# Shaping an antibody against a DUF465 protein

An arginine projects from a helix of the target, with an aspartate beside it and a tyrosine one turn away. Our binder, an antibody Fv, is modelled against this face of a DUF465 domain-containing protein from Gammaproteobacteria. Every structure and binding outcome here comes from computation, and nothing has been measured.

Target sequence: MFEQDEEIVESLLDNNKNFRRLYNKHCQLKSKVKEANEGSVMIDNLYLEELKKEKLYIKDRLSVIIEDYRHTHT

Starting antibody: VH: EVQLVESGGGLVKPGGSLKLSCAASGFNFKLYEFSWVRQTPEKRLEWVATIMAMTGTTYYPDSVKGRFTISRDNAKNSLYLQMSSLRSEDTAMYYCARFDLSASSDEWVYYWGQGTSVTVSS VL: EIVLTQSPALMAASPGEKVTITCSVSLSDDLTYFFWYQQKSETSPKPWIYGGSNLASGVPVRFSGSGSGTSYSLTISSMEAEDAATYYCQQHYLPYQTFGGGTKLEIK

This is the structural model for those sequences.
């Protein structure tokens, strides 16, 4: 997902509290979606769709912040 | 200079439809997340829709879900709100709002347009 | 759903008085963003305080924000005539946004 921007992500995690909060939530949601897809955890399909939508929401915002960093730091 | 200008408001009967527009200028439109927020005659503020910058994914509260559709045209620097099955409780001033996300500061805020008025009345 | 309760709905203050407006949040999550807006008549709301305590660009230093979790305050250390306006609190939690009912602040 963000492997191409590893240095930017590391800098943002160290220096931007709001980015860190969003990034940590993204990782949490990614893990929850993975468990639902692979494990024997019984989860309502509507709830799983809401988790996937939250994950997309956060990914979009993370991408916007990374793009802003790139424009201001060349 | 950043500008957001709403238009398309008016008087409409219950059950009717209306499409609002928000013309944007002074910034790179395609890189921003937008919302529609309305202010009722009682001066209450209510969120009605969001569209994301990169994915274009949309979100709505239950009160308008299925009746309102937010959309964007990045080529025209324009945001839209298609409203259908309108009710008297949808009467409000409708604002478009840009959400500023910054890598270099923690000032994450909404900037609002001037608003366009919608009246739903028989 | 998350409910924001602002208090008081209406108040007046003389020049130089300290003003405090409160906003209570029914549920707290460390992923929420908390804001205050100032709105004067015939204009759109303007960003005033973000992150609960940080002044938006151009906001006078006599304003301050405080609070965390379920309780937030906006304070004016010394009321000025230009501060008469309606103030709204807002919380923003993935992807939902909720506003308080507003506090109309008048000058005596």

Heavy- and light-chain residues carry the prefixes H: and L:, while target residues, such as that arginine, Arg61, have none. Numbering is sequential along each chain. Each mutant is built on and compared with the template, the best design so far.

## 1. Position H:106

In CDR-H3, H:Asp106 only grazes Asn18. A colleague expects tyrosine in its place to weaken binding; do the predictions agree?

Yes, the mutant is predicted to bind worse. The ring rests on Asn18, but H:Ser102 loses its backbone hydrogen bond to Asn16, and H:Ala103 loses its hold on Asp68. The bulkier residue may displace the loop.

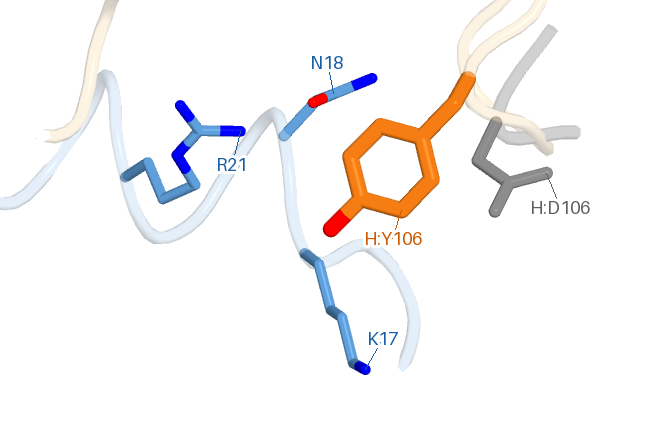
Tyrosine in place of H:Asp106 near Lys17, Asn18 and Arg21, with the old side chain gray, the new one orange and target residues blue. Only one of the repeated predictions is pictured each time, with dashes for its possible hydrogen bonds; the text counts only contacts that most of the models share.

## 2. Positions H:55 and L:92

H:Thr55 in CDR-H2 hydrogen-bonds to Asp60 through backbone and side chain, and L:His92 in CDR-L3 hydrogen-bonds to Arg61. Do serine in place of H:Thr55 and aspartate in place of L:His92 make a better predicted binder?

Yes, and this mutant becomes the template. Serine keeps the bonds to Asp60, while aspartate forms a salt bridge with Arg61. Charge pairing is a plausible reason, though neither substitution is tested alone.

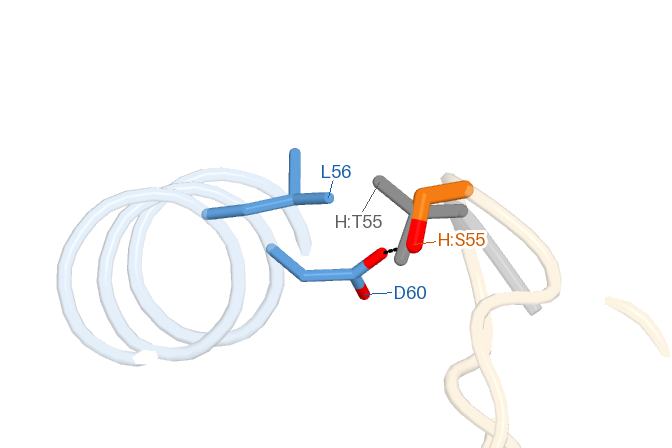
Serine in place of H:Thr55, with Leu56 and Asp60.

## 3. Positions H:54 and L:96

H:Met54 lies against Asp60, Ser63, Val64 and Glu67, its backbone bonded to Asp60, and L:Tyr96 hydrogen-bonds to Glu50. For tighter binding, is it worth making lysine in place of H:Met54 with arginine in place of L:Tyr96?

Probably not: predicted binding is about the same, and the template stays. Lysine keeps methionine's contacts except Glu67, and arginine finds no stable partner. Despite the acidic residues nearby, neither new charge forms a salt bridge.

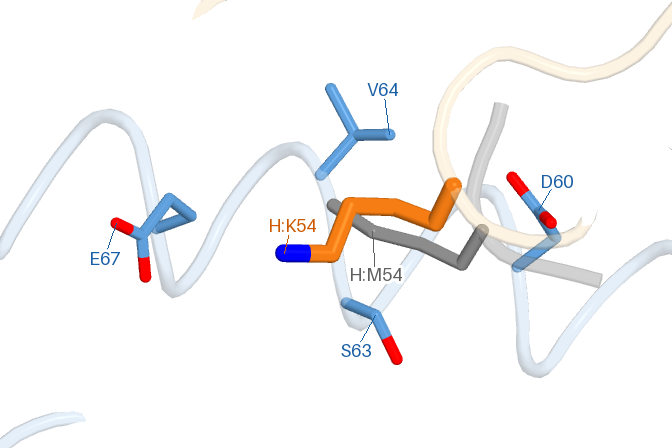
Lysine in place of H:Met54, with Asp60, Ser63, Val64 and Glu67.

## 4. Positions H:53 and H:103

The backbone of H:Ala53 bonds to Asp60. That of H:Ala103 bonds to Asn16 and Asp68, and the residue nestles against Asp68 and Tyr69. What is the effect on affinity of tyrosine in place of H:Ala53 with isoleucine in place of H:Ala103?

Strongly negative, by prediction. The mutant cannot be placed reliably on the target, so there are no new contacts to read. Where a backbone approaches so closely, large side chains may lack room, but either substitution could be responsible.

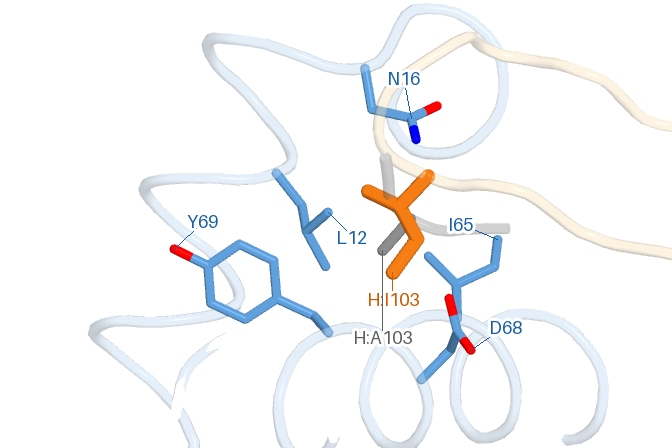
Isoleucine in place of H:Ala103, with Leu12, Asn16, Ile65, Asp68 and Tyr69.

## 5. Position H:104

H:Ser104 in CDR-H3 merely brushes Asp68. With tyrosine in its place, does the mutant retain, exceed or fall short of the template's binding?

It retains the predicted binding, and the template is unchanged. Tyrosine lies against Tyr69, Thr72 and His73, hydrogen-bonding to His73 and the backbone of Tyr69. The contacts do not explain why this broader footprint brings no gain.

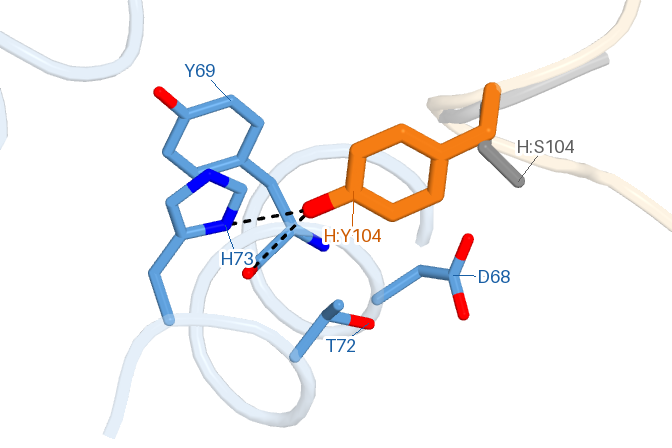
Tyrosine in place of H:Ser104, with Asp68, Tyr69, Thr72 and His73.

## 6. Positions H:99 and H:106

H:Phe99 in CDR-H3 rests on Arg61, while H:Asp106 skims Lys17 and Asn18. Would arginine in place of H:Phe99 and methionine in place of H:Asp106 strengthen the grip?

No, the predicted grip is far weaker, and no dependable binding geometry emerges. A positive charge beside Arg61 could be repulsive, although replacing H:Asp106 was also costly in the first mutant.

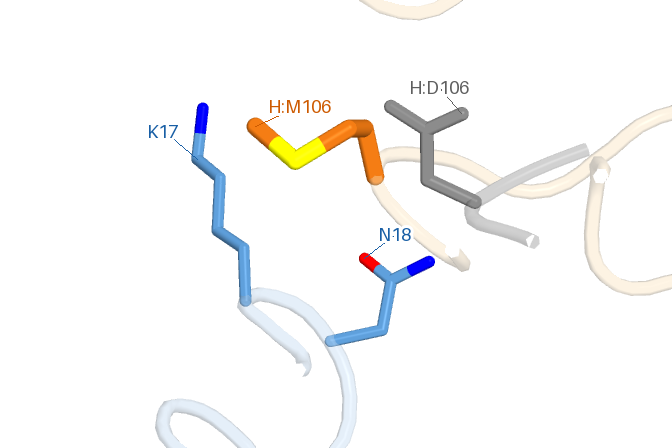
Methionine in place of H:Asp106, with Lys17 and Asn18.

## 7. Position L:94

L:Leu94 in CDR-L3 sits against Tyr57 and Ile58. Our colleague expects glycine in its place to bind more poorly; is that the prediction?

No, it is predicted to bind more strongly and becomes the template. The glycine backbone hydrogen-bonds to Tyr57, and the backbone of L:Thr32 gains a bond to Arg21. Glycine's flexibility may let the light chain settle differently, making up for the lost packing.

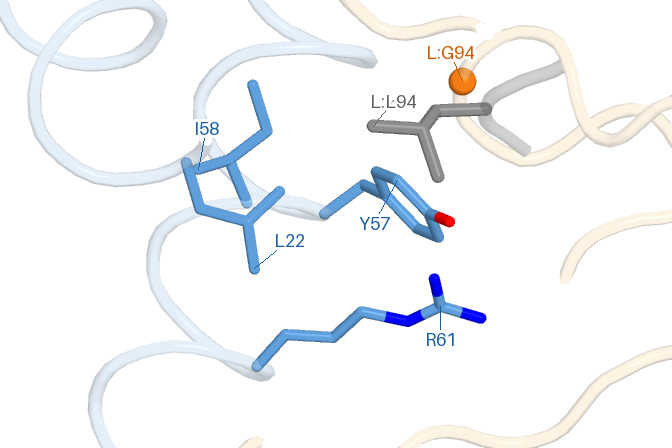
Glycine in place of L:Leu94, with Leu22, Tyr57, Ile58 and Arg61.

## 8. Positions H:33 and H:59

H:Glu33 in CDR-H1 forms a salt bridge with Arg61. H:Tyr59 in CDR-H2 lies against Lys53 and Tyr57 and bonds to the Lys53 backbone. Is a mutant with lysine in place of H:Glu33 and glutamate in place of H:Tyr59 predicted to bind better?

No, far worse. Lysine puts like charge beside Arg61, and glutamate hydrogen-bonds to Tyr57. H:Phe99 comes off Arg61, and L:Gly94 loses its bond to Tyr57. Turning attraction into repulsion probably hurts, but the glutamate may share the blame.

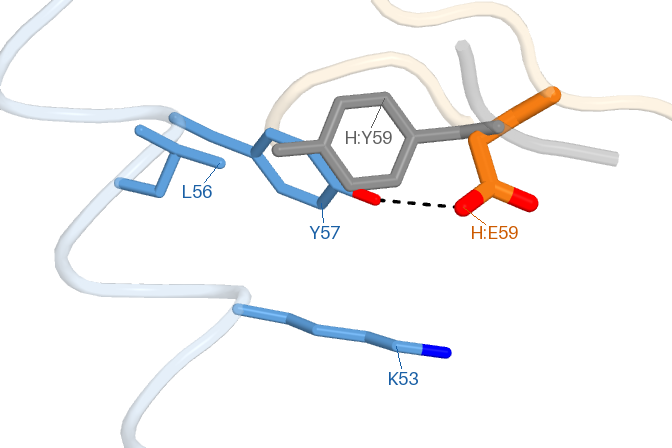
Glutamate in place of H:Tyr59, with Lys53, Leu56 and Tyr57.

## 9. Positions H:55 and H:59

H:Ser55 bonds to Asp60, and H:Tyr59 covers Lys53 and Tyr57. Is threonine in place of H:Ser55 with isoleucine in place of H:Tyr59 worth synthesizing for tighter binding?

Probably not, since computed binding is comparable, and we keep the template. Threonine preserves the bonds to Asp60, as suits another small hydroxyl residue. Isoleucine hardly reaches Tyr57, and the L:Gly94 bond to Tyr57 disappears, so these contacts seem dispensable here.

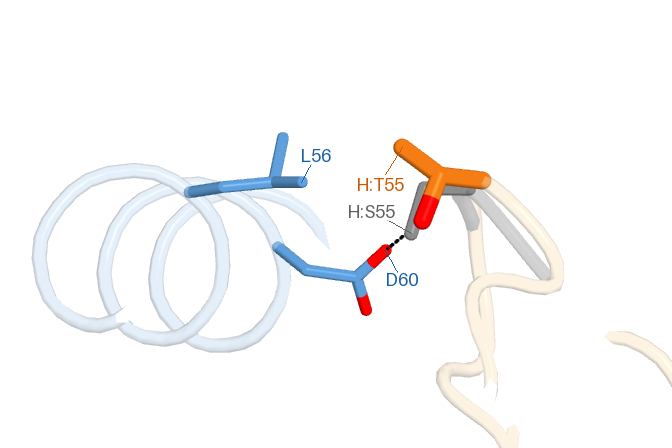
Threonine in place of H:Ser55, with Leu56 and Asp60.

## 10. Positions H:55 and H:99

H:Ser55 holds Asp60, and H:Phe99 leans on Arg61. Is the effect of threonine in place of H:Ser55 with leucine in place of H:Phe99 positive, negative or null?

Essentially null in the prediction, so neither is kept. Threonine again bonds to Asp60, while leucine scarcely meets Arg61. H:Trp108 leaves Ile65, but H:Asp106 gains contact with Asn16 and bonds to the backbones of Lys17 and Asn18, perhaps compensating.

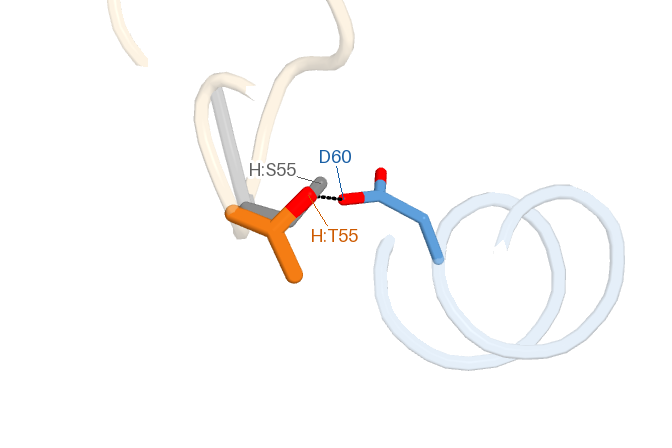
Threonine in place of H:Ser55, with Asp60.

## 11. Position H:59

H:Tyr59 spans Lys53 and Tyr57. With leucine in its place and nothing else altered, is binding above, below or level with the template's?

It is predicted to be about level, and the template stands. Leucine only grazes Tyr57, while H:Met52 gains contact with Leu56. As with isoleucine, an uncharged aliphatic side chain seems able to stand in for the ring.

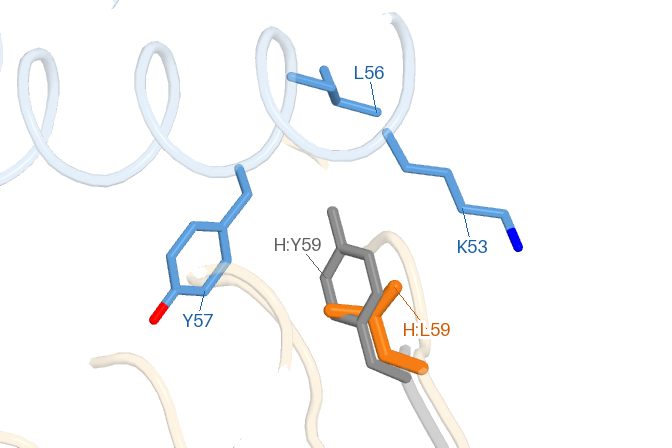
Leucine in place of H:Tyr59, with Lys53, Leu56 and Tyr57.

## 12. Positions H:103 and H:106

H:Ala103 touches Asp68 and Tyr69 and makes backbone bonds to Asn16 and Asp68. In this template, the backbone of H:Asp106 bonds to Asn18. Would leucine in place of H:Ala103 and serine in place of H:Asp106 tighten the hold?

No, the predicted hold weakens. Leucine reaches Leu12 and Ile65 and keeps Asp68 and Tyr69, but the Asn16 bond is gone, and serine makes no lasting contact. The loop's polar anchors may matter more than added hydrophobic packing, though the substitutions cannot be separated.

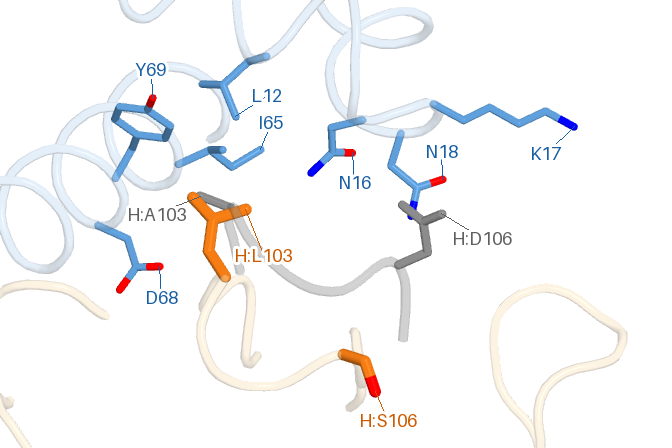
Leucine in place of H:Ala103 and serine in place of H:Asp106, with Leu12, Asn16, Asn18, Ile65, Asp68 and Tyr69.

## 13. Positions H:104 and L:95

H:Ser104 brushes Asp68, and L:Pro95 in CDR-L3 rests on Tyr57. Should we expect, as our colleague does, poorer binding with tyrosine in place of each?

No, binding is predicted to improve, and this is the new template. H:Tyr104 again engages Tyr69, Thr72 and His73. L:Tyr95 lies against Lys53 and Tyr57 and hydrogen-bonds to Glu50 and Lys53, while L:Asp92 loses its salt bridge with Arg61.

H:Tyr104 alone made no clear difference on an earlier template. The gain may therefore come from L:Tyr95, whose ring and hydroxyl suit this partly aromatic, partly charged patch, or from the combination.

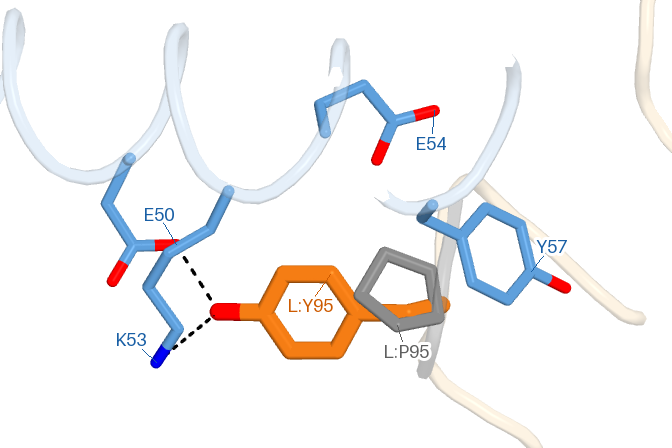
Tyrosine in place of L:Pro95, with Glu50, Lys53, Glu54 and Tyr57.

## 14. Positions H:31 and L:32

H:Leu31 in CDR-H1 skims Val64, Glu67 and His71, and L:Thr32 in CDR-L1 skims Arg21. Do arginine in place of H:Leu31 and valine in place of L:Thr32 give the better predicted binder?

No, a comparable one, so the template remains. Arginine forms a salt bridge with Asp68 and leans on His71, while valine has no stable contact. H:Ser102 and L:Tyr33 pick up Asn16 and Asn18, respectively. A salt bridge at the rim may barely repay the cost of shedding water.

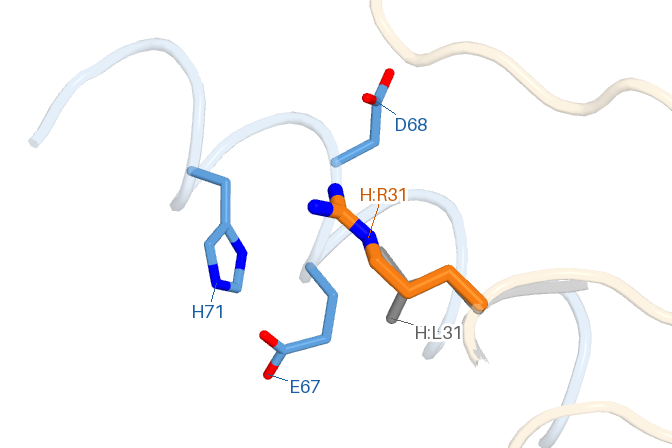
Arginine in place of H:Leu31, with Glu67, Asp68 and His71.

## 15. Positions H:31 and L:94

H:Leu31 lightly touches Val64, Glu67 and His71, and the L:Gly94 backbone bonds to Tyr57. If we want tighter binding, should we make arginine in place of H:Leu31 with leucine in place of L:Gly94?

Probably not; modelled binding is much the same, and neither is adopted. Arginine rests on and bonds to His71, and L:Tyr33 does likewise with Asn18. Leucine touches Glu54, Tyr57 and Ile58 while keeping the backbone bond, so glycine's earlier advantage may depend on its surroundings.

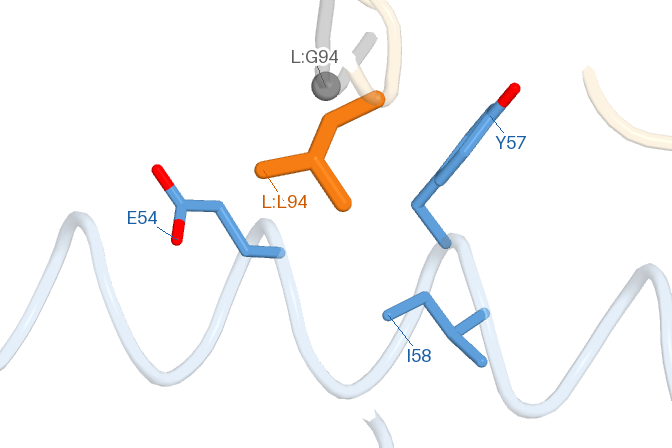
Leucine in place of L:Gly94, with Glu54, Tyr57 and Ile58.

## 16. Positions H:31 and H:108

H:Leu31 grazes Val64, Glu67 and His71, while H:Trp108 in CDR-H3 lies against Asn18, Leu22 and Ile65. What happens to affinity with tyrosine in place of H:Leu31 and histidine in place of H:Trp108?

The predicted effect is about null, leaving the template in place. Tyrosine hardly touches Val64 and His71, and histidine only brushes Asn18. New hydrogen bonds from H:Ser102 to Asn16, H:Asp106 to Asn18 and H:Tyr110 to Arg61 may offset the lost packing.

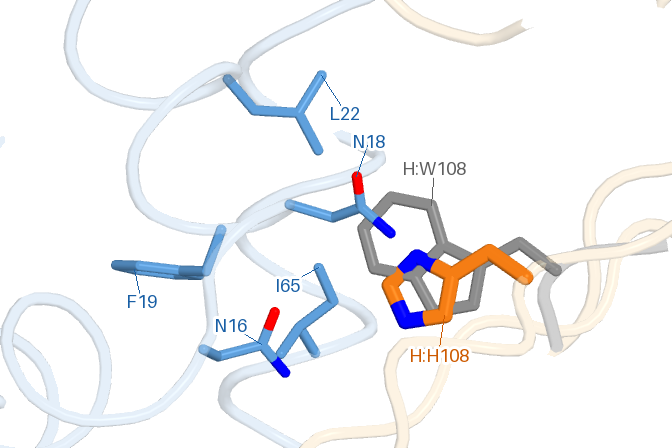
Histidine in place of H:Trp108, with Asn16, Asn18, Phe19, Leu22 and Ile65.

## 17. Positions H:59 and H:99

H:Tyr59 lies against Lys53 and Tyr57, bonding to their backbones, and H:Phe99 rests on Arg61. With glutamate in place of H:Tyr59 and tryptophan in place of H:Phe99, does the mutant match, beat or trail the template?

It is predicted to trail far behind. Glutamate forms a salt bridge with Lys53 and touches Tyr57, but L:Tyr95 loses its bond to Lys53. Tryptophan scarcely meets Arg61, although CDR-H3 gains contacts with Asn16, Lys17 and Asp68. Glutamate may compete with L:Tyr95, or tryptophan may be too bulky; the contacts do not settle it.

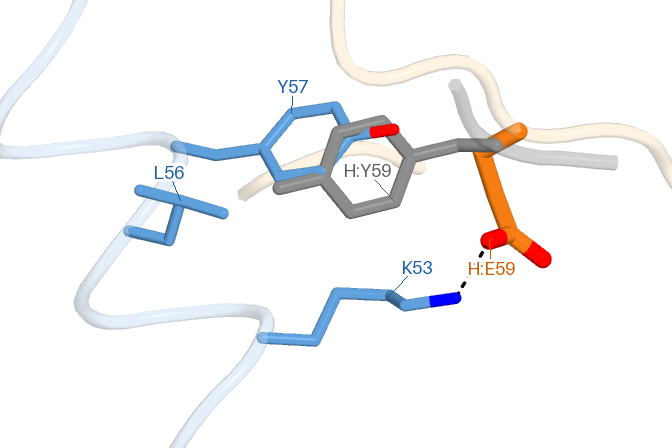
Glutamate in place of H:Tyr59, with Lys53, Leu56 and Tyr57.

## What this target wants

The best design is mutant 13, carrying H:Ser55, H:Tyr104, L:Asp92, L:Gly94 and L:Tyr95. It is predicted to bind far better than the starting antibody, with a confidently modelled interface.

Final antibody: VH: EVQLVESGGGLVKPGGSLKLSCAASGFNFKLYEFSWVRQTPEKRLEWVATIMAMSGTTYYPDSVKGRFTISRDNAKNSLYLQMSSLRSEDTAMYYCARFDLSAYSDEWVYYWGQGTSVTVSS VL: EIVLTQSPALMAASPGEKVTITCSVSLSDDLTYFFWYQQKSETSPKPWIYGGSNLASGVPVRFSGSGSGTSYSLTISSMEAEDAATYYCQQDYGYYQTFGGGTKLEIK

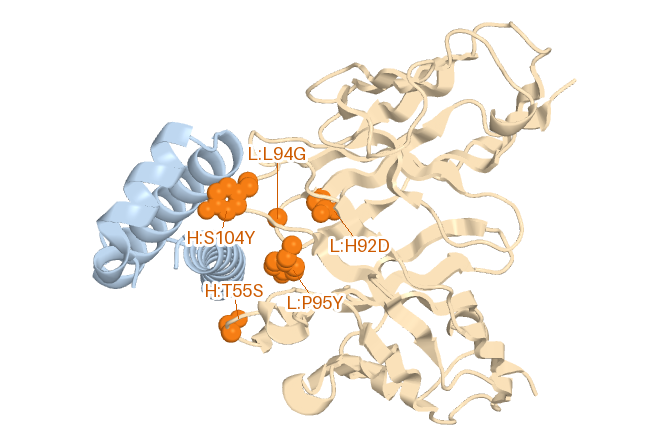
The whole final complex, with the target pale blue, the binder pale orange and side chains that differ from the start as orange spheres.

Around Arg61, the predictions favor an acidic residue at H:33 and a moderately sized hydrophobic one, phenylalanine or leucine, at H:99. Asp60 is held by the backbone of H:53 to H:55 and a hydroxyl from serine or threonine at H:55. In CDR-H3, they favor keeping alanine at H:103, against Asn16, Asp68 and Tyr69, and aspartate at H:106.

In CDR-L3, glycine at L:94 is the one substitution that improves predicted binding alone, though leucine is later tolerated. Tyrosine at L:95, reaching Glu50, Lys53 and Tyr57, is favored alongside tyrosine at H:104. Aspartate at L:92 arrives in an improved pair, but its salt bridge does not persist. H:31, H:54 and H:108 appear more forgiving, as does H:59 with the uncharged residues tried.

The predictions disfavor mutants with positive charge beside Arg61, bulk at H:53 or H:103, glutamate at H:59, tryptophan at H:99, or a replacement for H:Asp106. All but the last of these warnings rest entirely on paired substitutions. Extra contacts alone often leave predicted binding unchanged, so ask of each new side chain what it displaces as well as what it touches.